# Mutating a nanobody against the flagellar rod protein FlgB

The starting design was a 126-residue nanobody that sat with all three CDRs against FlgB, a flagellar basal body rod protein from Actinomycetes. Every structure and effect described here was predicted, and none was measured.

Target sequence: MLESVTSSALISALDGLALRQRSIAENIANVNTPDYHAKRVRFEDELRAAVESGSGTVSPTVQRSLEPTRLNGNNVNLDTETLSNIDTVLRFQFASQAIGGQAASISKAIGQASA

Starting nanobody: QVQLVESGGGPVEAGGSLRLSCAASGRTSDILAMAWFRQAPGKEREFLSVLRILTGITSIADSVKGRFTMSRDPAKITVYLQMNGLKPEDTAVYYCAATREFTVGSLRSPEEYGDWGQGTQVTVSS

This is the structural model for those sequences.
């Protein structure tokens, strides 16, 4: 079966977005943890390059935030994390819907599913 | 590093069932996908199934669709391969593999996986 680069890219984007959401949840859970630095996940530029070149893999980058810390050494900003979470959820929903549209046609064609 | 240990293999009669397990240990929080492959004597490694850890999305090879099912333990990085309706041609060494990278290409290729278990033998007799 021919697998499209578009479908593979969307599935890989879901992986990256899920990793980002996990990092956001960790940041929020540690908003009051002394010396904690927020985690950031970046992958979109590398994924775009991999899609354009046809390469197979992208190494995710999880890095510590360099934003200024509060007196307790923590640099989690709840407003920033909340906005990032909303953006991440919306992108996840978009990618899921894009994949779902492609998969729905195939599922109906072969849809003799056991339960 | 990541260590993968397969279990659950062994002899089974044709038509029977087995459930293989693969337990991951070490730096398991970095694992993004886990897969099952098999290799019969004299043949190349054959993709069976993959589970993407963070999203739960699975894929299964057409050759075993309807007979094999992949799942995971929700509490830990352990994946299973439920094998039903086993045939003598299913006789092979079954391998668990893991990757810590996103992939744009197909996770059906063994080259996409950096971590491998030692394998567990499944022997199906008639």

Numbering is sequential along each chain and follows no antibody scheme. In CDR3, F102 lay among target D15, G16, F43, V58 and P60, its backbone pairing with that of V58. Binder T103 hydrogen-bonded through its backbone to target S12, while binder V104 rested on target L47, A50 and V58.

CDR2 lay along a target helix, where its R52 formed a salt bridge with target D15, and its L54 and T55 covered target L14, A18 and L19. CDR1 added a backbone hydrogen bond from S29 to target R22.

## 1. R52E and G105D

Binder R52 touched target I11 as well as pairing with D15, and binder G105 grazed target S8 and G56. With both made acidic, the variant ranked lower than the start and could not be placed reliably. Glutamate probably repelled target D15, though the aspartate may also have contributed.

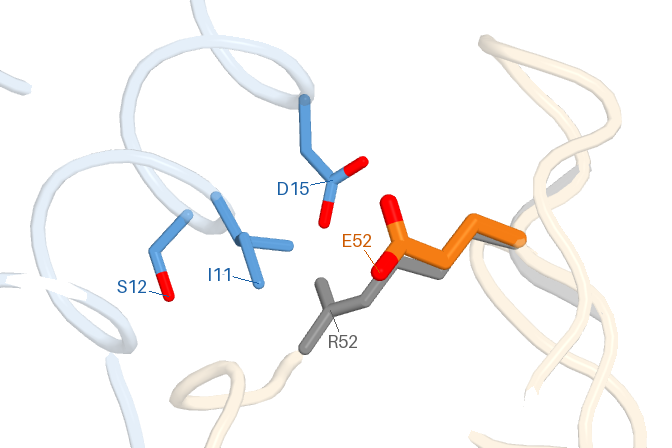
R52E overlaid on the earlier pose, with the old side chain gray, the new one orange, and target I11, S12 and D15 blue. In every panel, a dashed line is a polar contact in that particular model; some don't hold up in repeat predictions, and the text doesn't count them.

## 2. F102T and T103I

These mutations replaced the ring beside target F43 and P60 and the threonine against target T57. The calculation disfavored the pair and gave no dependable binding mode. Threonine may have been too short to fill the ring's space, or isoleucine too bulky next door.

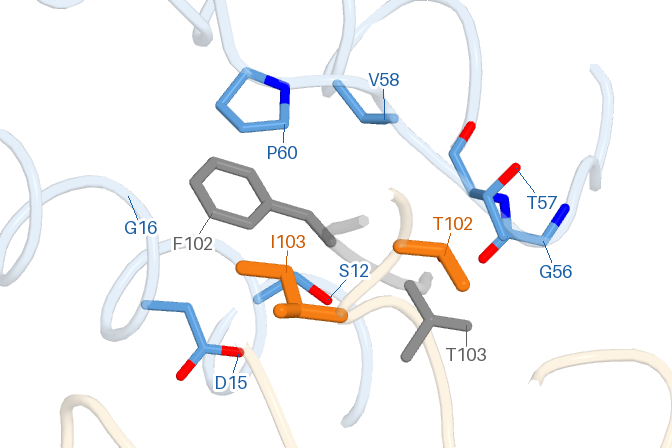
F102T and T103I on the earlier pose, near target S12, T57, V58 and P60.

## 3. T103Y and V104P

Binder T103 bonded to target S12, and binder V104 met the hydrophobic patch around target L47. Predicted binding was reduced, and the new contacts were uncertain. A large ring followed by a rigid proline plausibly distorted CDR3.

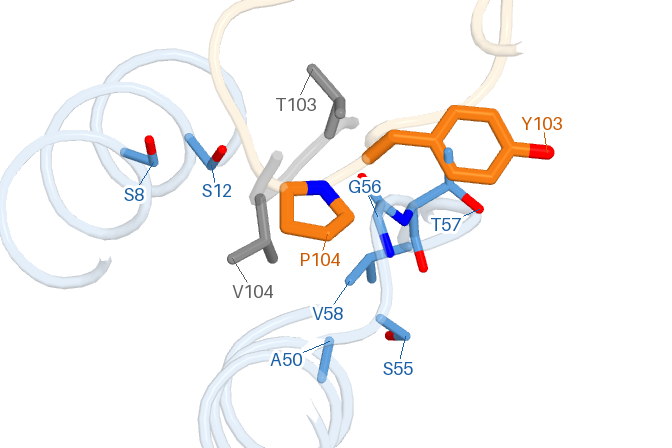
T103Y and V104P on the earlier pose, near target S12, A50, T57 and V58.

## 4. R52T and G105R

One arginine was removed from beside target I11 and D15, and another replaced the glycine skimming target S8 and G56. The result was inferior by the score, with no clear placement. Losing the salt bridge was a likely cause, although crowding at binder position 105 was also possible.

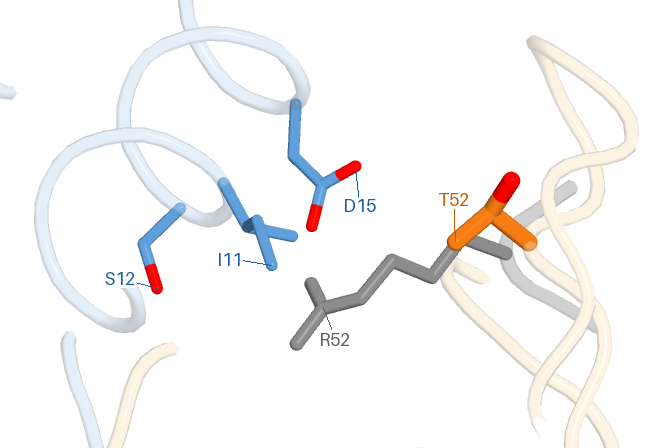
R52T on the earlier pose, beside target I11, S12 and D15.

## 5. S29Y and S106G

Binder S29 held target R22 through its backbone, while binder S106 brushed target E3. The modelled interface improved, making this the best design so far, and both mutations were carried forward.

The tyrosine kept the backbone bond, lay against target L19, R22 and E26, and hydrogen-bonded to target S23. The glycine only just reached target S8, and binder E101 gained contacts with target V58 and S59. Wider coverage by the ring may have helped, as may a more flexible CDR3.

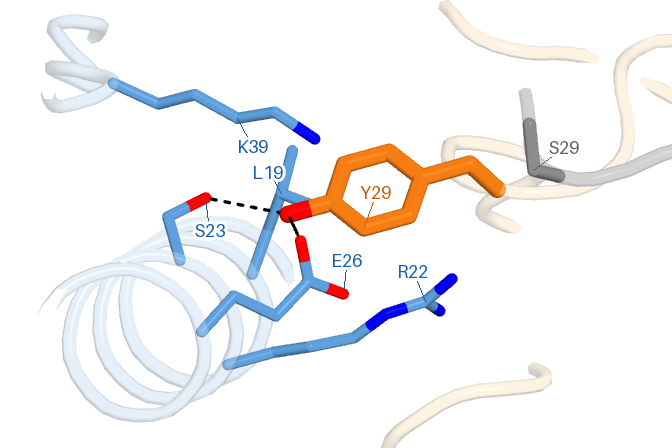
S29Y among target L19, R22, S23 and E26.

## 6. I57R and V104I

Binder I57 lightly touched target I11, L14 and A109, and binder V104 now sat against target A50, V51 and S55. This variant ranked far lower than the best design so far. It had no trustworthy pose, so contacts could not explain the size of the drop.

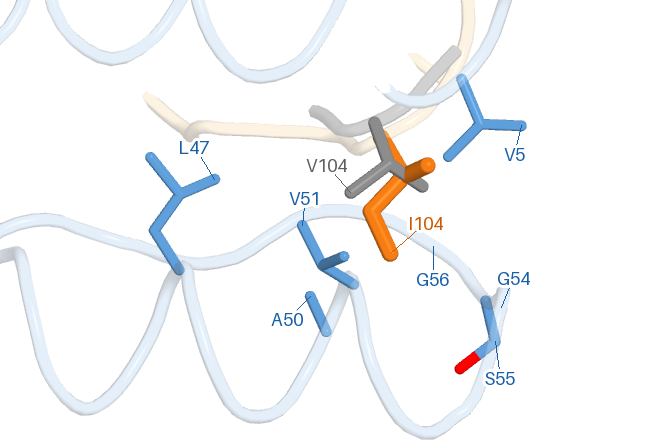
V104I on the earlier pose, near target A50, V51 and S55.

## 7. I57W and V104N

Here tryptophan replaced the isoleucine at the edge of target L14, and asparagine replaced the valine on target A50 and V51. Predicted binding was greatly reduced, and the placement was unresolved. Burying a polar amide among hydrophobic residues was probably costly, and the tryptophan may have added crowding.

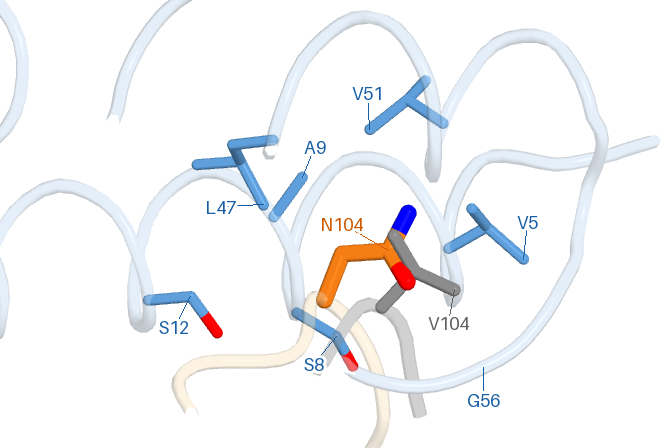
V104N on the earlier pose, near target V5, L47 and V51.

## 8. Y29N and V104S

Small polar residues replaced the tyrosine along target L19, R22 and E26 and the valine against target A50 and V51. The calculation strongly disfavored them, finding no convincing complex. Both mutations removed nonpolar surface, which may have loosened CDR1 and CDR3 together.

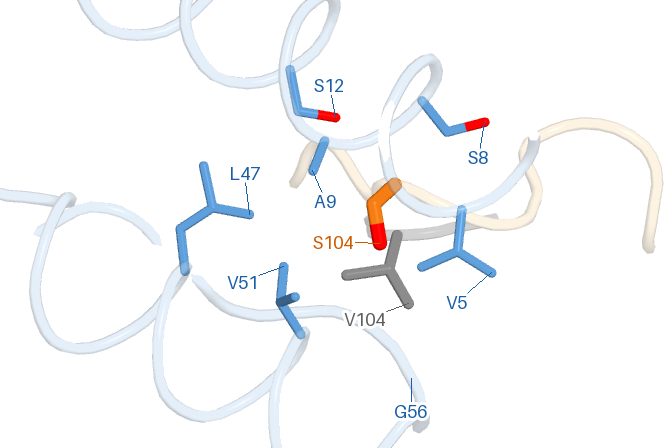
V104S on the earlier pose, near target S8, L47 and V51.

## 9. L32Y and F102V

Binder L32 had marginal contact with target D15 and L19, whereas binder F102 was nestled among target S12, D15, G16, F43, V58 and P60. By the score, the variant was far inferior, and its orientation was uncertain. Like threonine earlier, valine probably lacked the reach for this pocket, though the tyrosine's effect could not be separated.

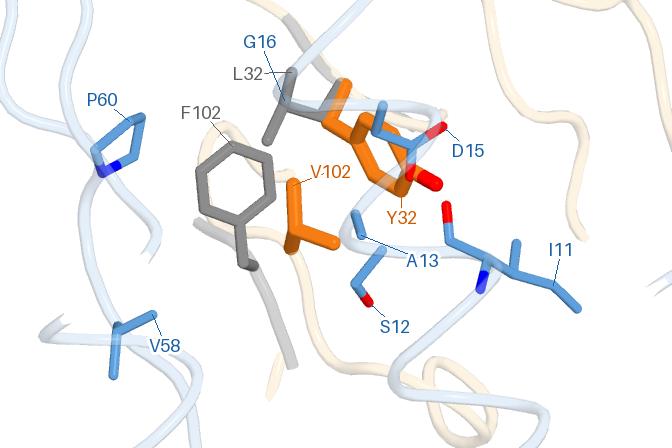
F102V and L32Y on the earlier pose, near target D15, G16, V58 and P60.

## 10. T55V and T103L

Binder T55 leaned on target L14, and binder T103 made its backbone bond to target S12. The modelled interface deteriorated sharply, leaving no reliable contacts to inspect. Each mutation removed a hydroxyl, and leucine also added bulk, so either polarity or size could have mattered.

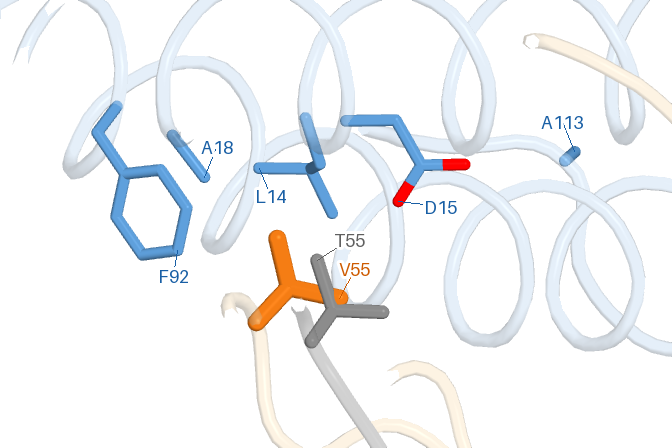
T55V beside target L14, D15, A18 and F92.

## 11. L54Y and T55A

These CDR2 neighbors covered the target helix, the leucine over its A18 and L19 and the threonine over its L14. Their replacements ranked much lower, without a well-defined pose. Enlarging one side chain while shrinking the next may have spoiled the fit to the helix.

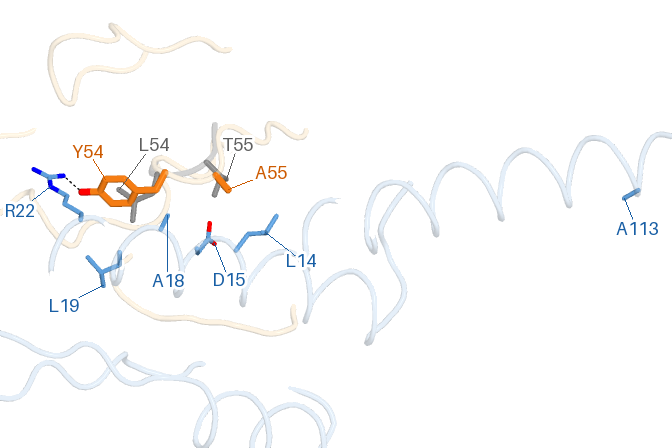
L54Y and T55A near target L14, A18, L19 and R22.

## 12. Y29L and L32V

Binder Y29 spanned target L19, R22, S23 and E26, while binder L32 skirted target D15 and L19. A large reduction in predicted binding followed, and no arrangement was dependable. The smaller side chains perhaps left CDR1 poorly supported against the target.

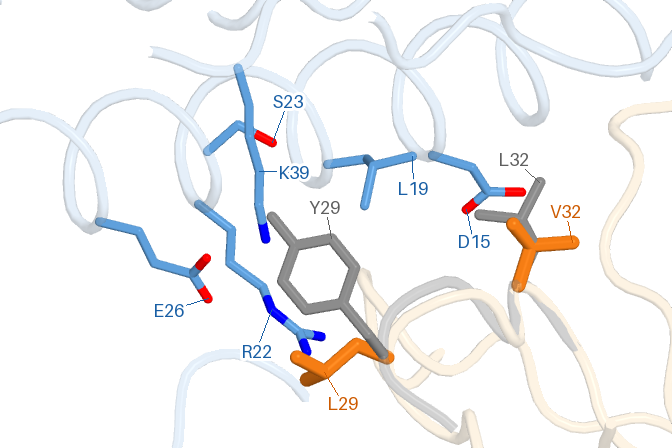
Y29L and L32V on the earlier pose, near target L19, R22, S23 and E26.

## 13. E101V and F102M

Binder E101 lay along target T57, V58 and S59, hydrogen-bonding to the threonine and serine, and binder F102 filled the pocket by target F43. The modelled interface improved greatly, and this became the best design so far.

The valine touched target T57 without those hydrogen bonds. The methionine preserved the backbone pairing with target V58, contacted target S12, G16, F43 and P60, and newly reached target L47. Binder V104 also picked up target V5. A long, flexible side chain may have fitted the pocket better than a rigid ring, but removing the glutamate's charge could have helped too.

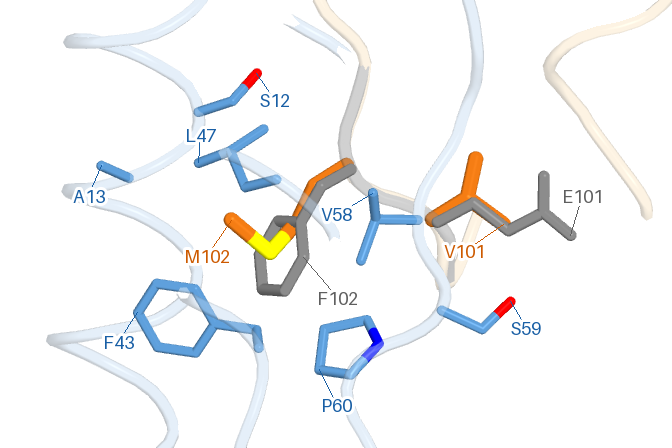
F102M and E101V among target F43, L47, V58, S59 and P60.

## 14. I57R and T103S

Binder I57 only grazed target I11 and L14, while binder T103 hydrogen-bonded to target S12 and the backbone of target G56. The calculation favored this variant, so both mutations joined the best design so far.

The arginine settled against target L14, and the serine retained only the backbone bond to target S12. Binder V104 traded contact with target V5 for G56. Arginine's long aliphatic stem may have covered the leucine, or serine may have eased the loop's fit. I57R had also appeared in variant 6, which shows the risk of judging a mutation from one pairing.

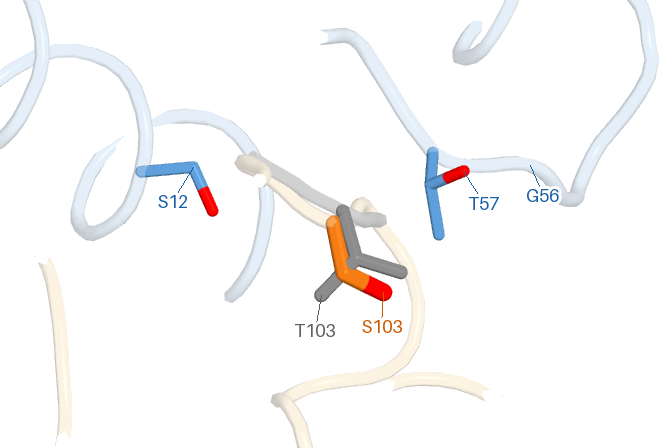
T103S beside target S12, G56 and T57.

## 15. M102F and V104I

Binder M102 reached target F43 and L47, and binder V104 touched target A50, V51, S55 and G56. The variant ranked lower than the best design so far.

Phenylalanine regained target D15 and V58 but missed L47. Isoleucine added contact with target V5 and a backbone bond to target S8, while binder T55 lost target F92. The added contacts apparently did not make up for those surrendered.

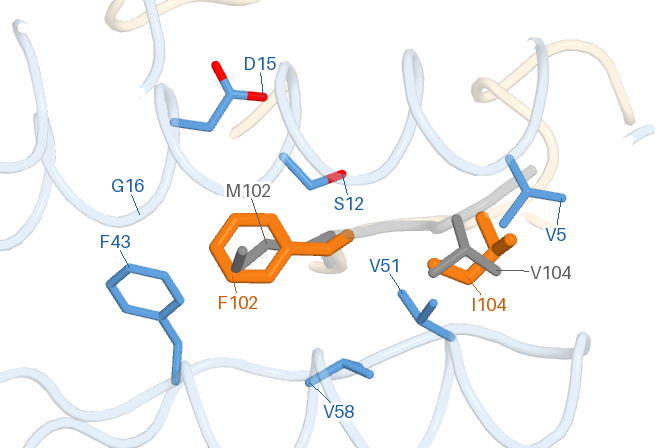
M102F and V104I near target V5, F43, V51 and V58.

## 16. R57I and M102F

Starting residues were restored in place of the arginine on target L14 and the methionine reaching target L47. This combination was inferior by the score.

Isoleucine touched target I11 instead, and phenylalanine again fell short of target L47. Binder V101 and E112 gained target V58 and T57, respectively. Two lower-ranked variants sharing M102F suggested that methionine suited the pocket better, although neither isolated it.

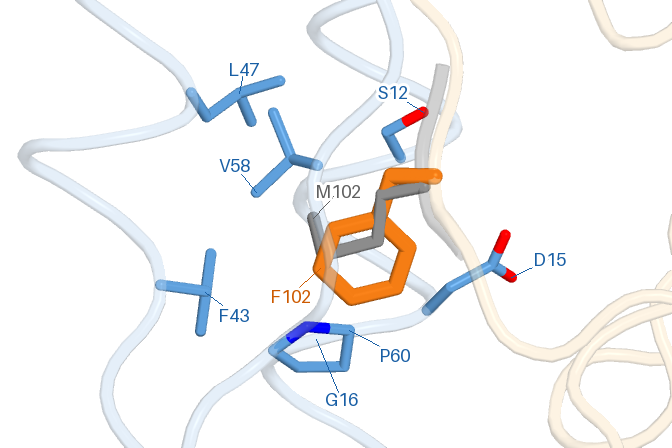
M102F among target D15, F43, L47, V58 and P60.

## 17. R52Y and L54V

Binder R52 still paired with target D15, and binder L54 still covered target A18 and L19. Predicted binding was much reduced, with no credible pose. Tyrosine cannot form the salt bridge, which probably mattered, and the shorter valine may have compounded the loss.

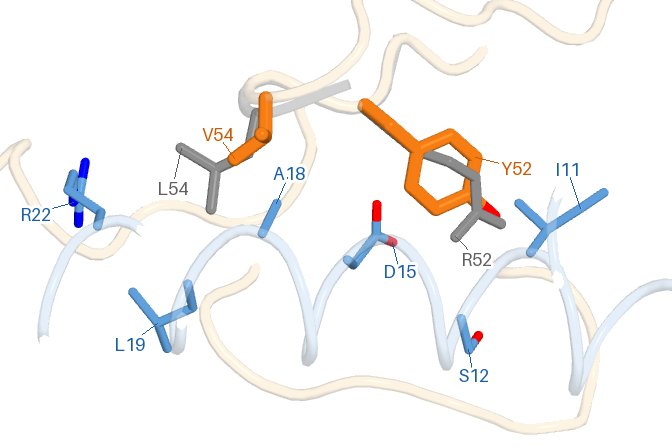
R52Y and L54V on the earlier pose, near target I11, D15, A18 and L19.

## 18. L32N and R57M

By now binder L32 rested against target L19 and P60, and binder R57 against target L14. The variant was heavily disfavored by the calculation, and its geometry was uncertain. Asparagine likely suited those nonpolar neighbors poorly, though losing the arginine may also have counted.

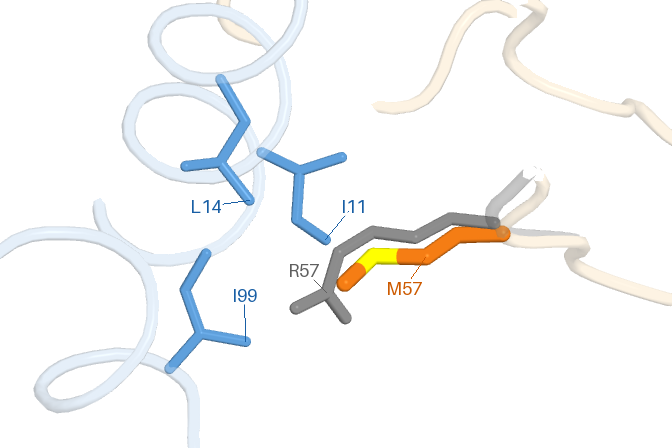
R57M on the earlier pose, near target I11, L14 and I99.

## What the predictions favor against FlgB

The best design overall was variant 14, carrying S29Y, I57R, E101V, F102M, T103S and S106G. It ranked far higher than the start, and its interface was predicted with confidence.

Final nanobody: QVQLVESGGGPVEAGGSLRLSCAASGRTYDILAMAWFRQAPGKEREFLSVLRILTGRTSIADSVKGRFTMSRDPAKITVYLQMNGLKPEDTAVYYCAATRVMSVGGLRSPEEYGDWGQGTQVTVSS

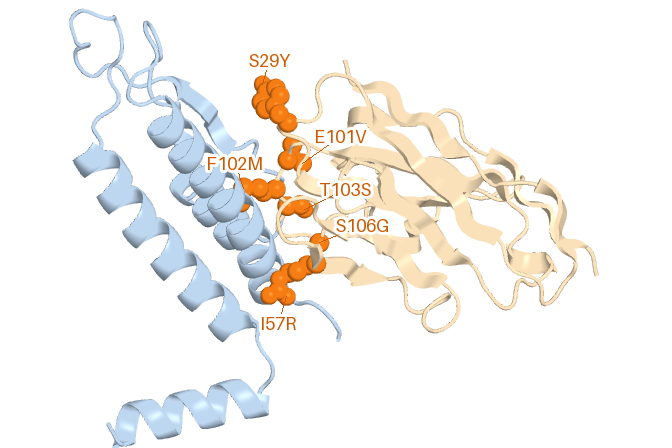
The final complex, with the target pale blue, the binder pale orange, and side chains that differ from the start as orange spheres.

Because mutations came in pairs, preferences at single positions are inferences. The predictions favored a CDR3 whose backbone bonded to target S12, G56 and V58. Within that loop, they favored a long hydrophobic side chain at 102, with methionine reaching target L47, along with a small hydroxyl residue at 103 and valines at 101 and 104.

Along the target helix, the favored binder kept R52 opposite target D15 and used L32, L54, T55 and R57 to cover the nonpolar surface around target L14, A18 and L19. Binder Y29 also stayed, although its only final contact was the backbone bond to target R22, leaving the ring's role uncertain.

The calculation disfavored variants that removed binder R52, shortened 102, enlarged 103, or put polar side chains at 32 or 104, so those are the first changes to avoid.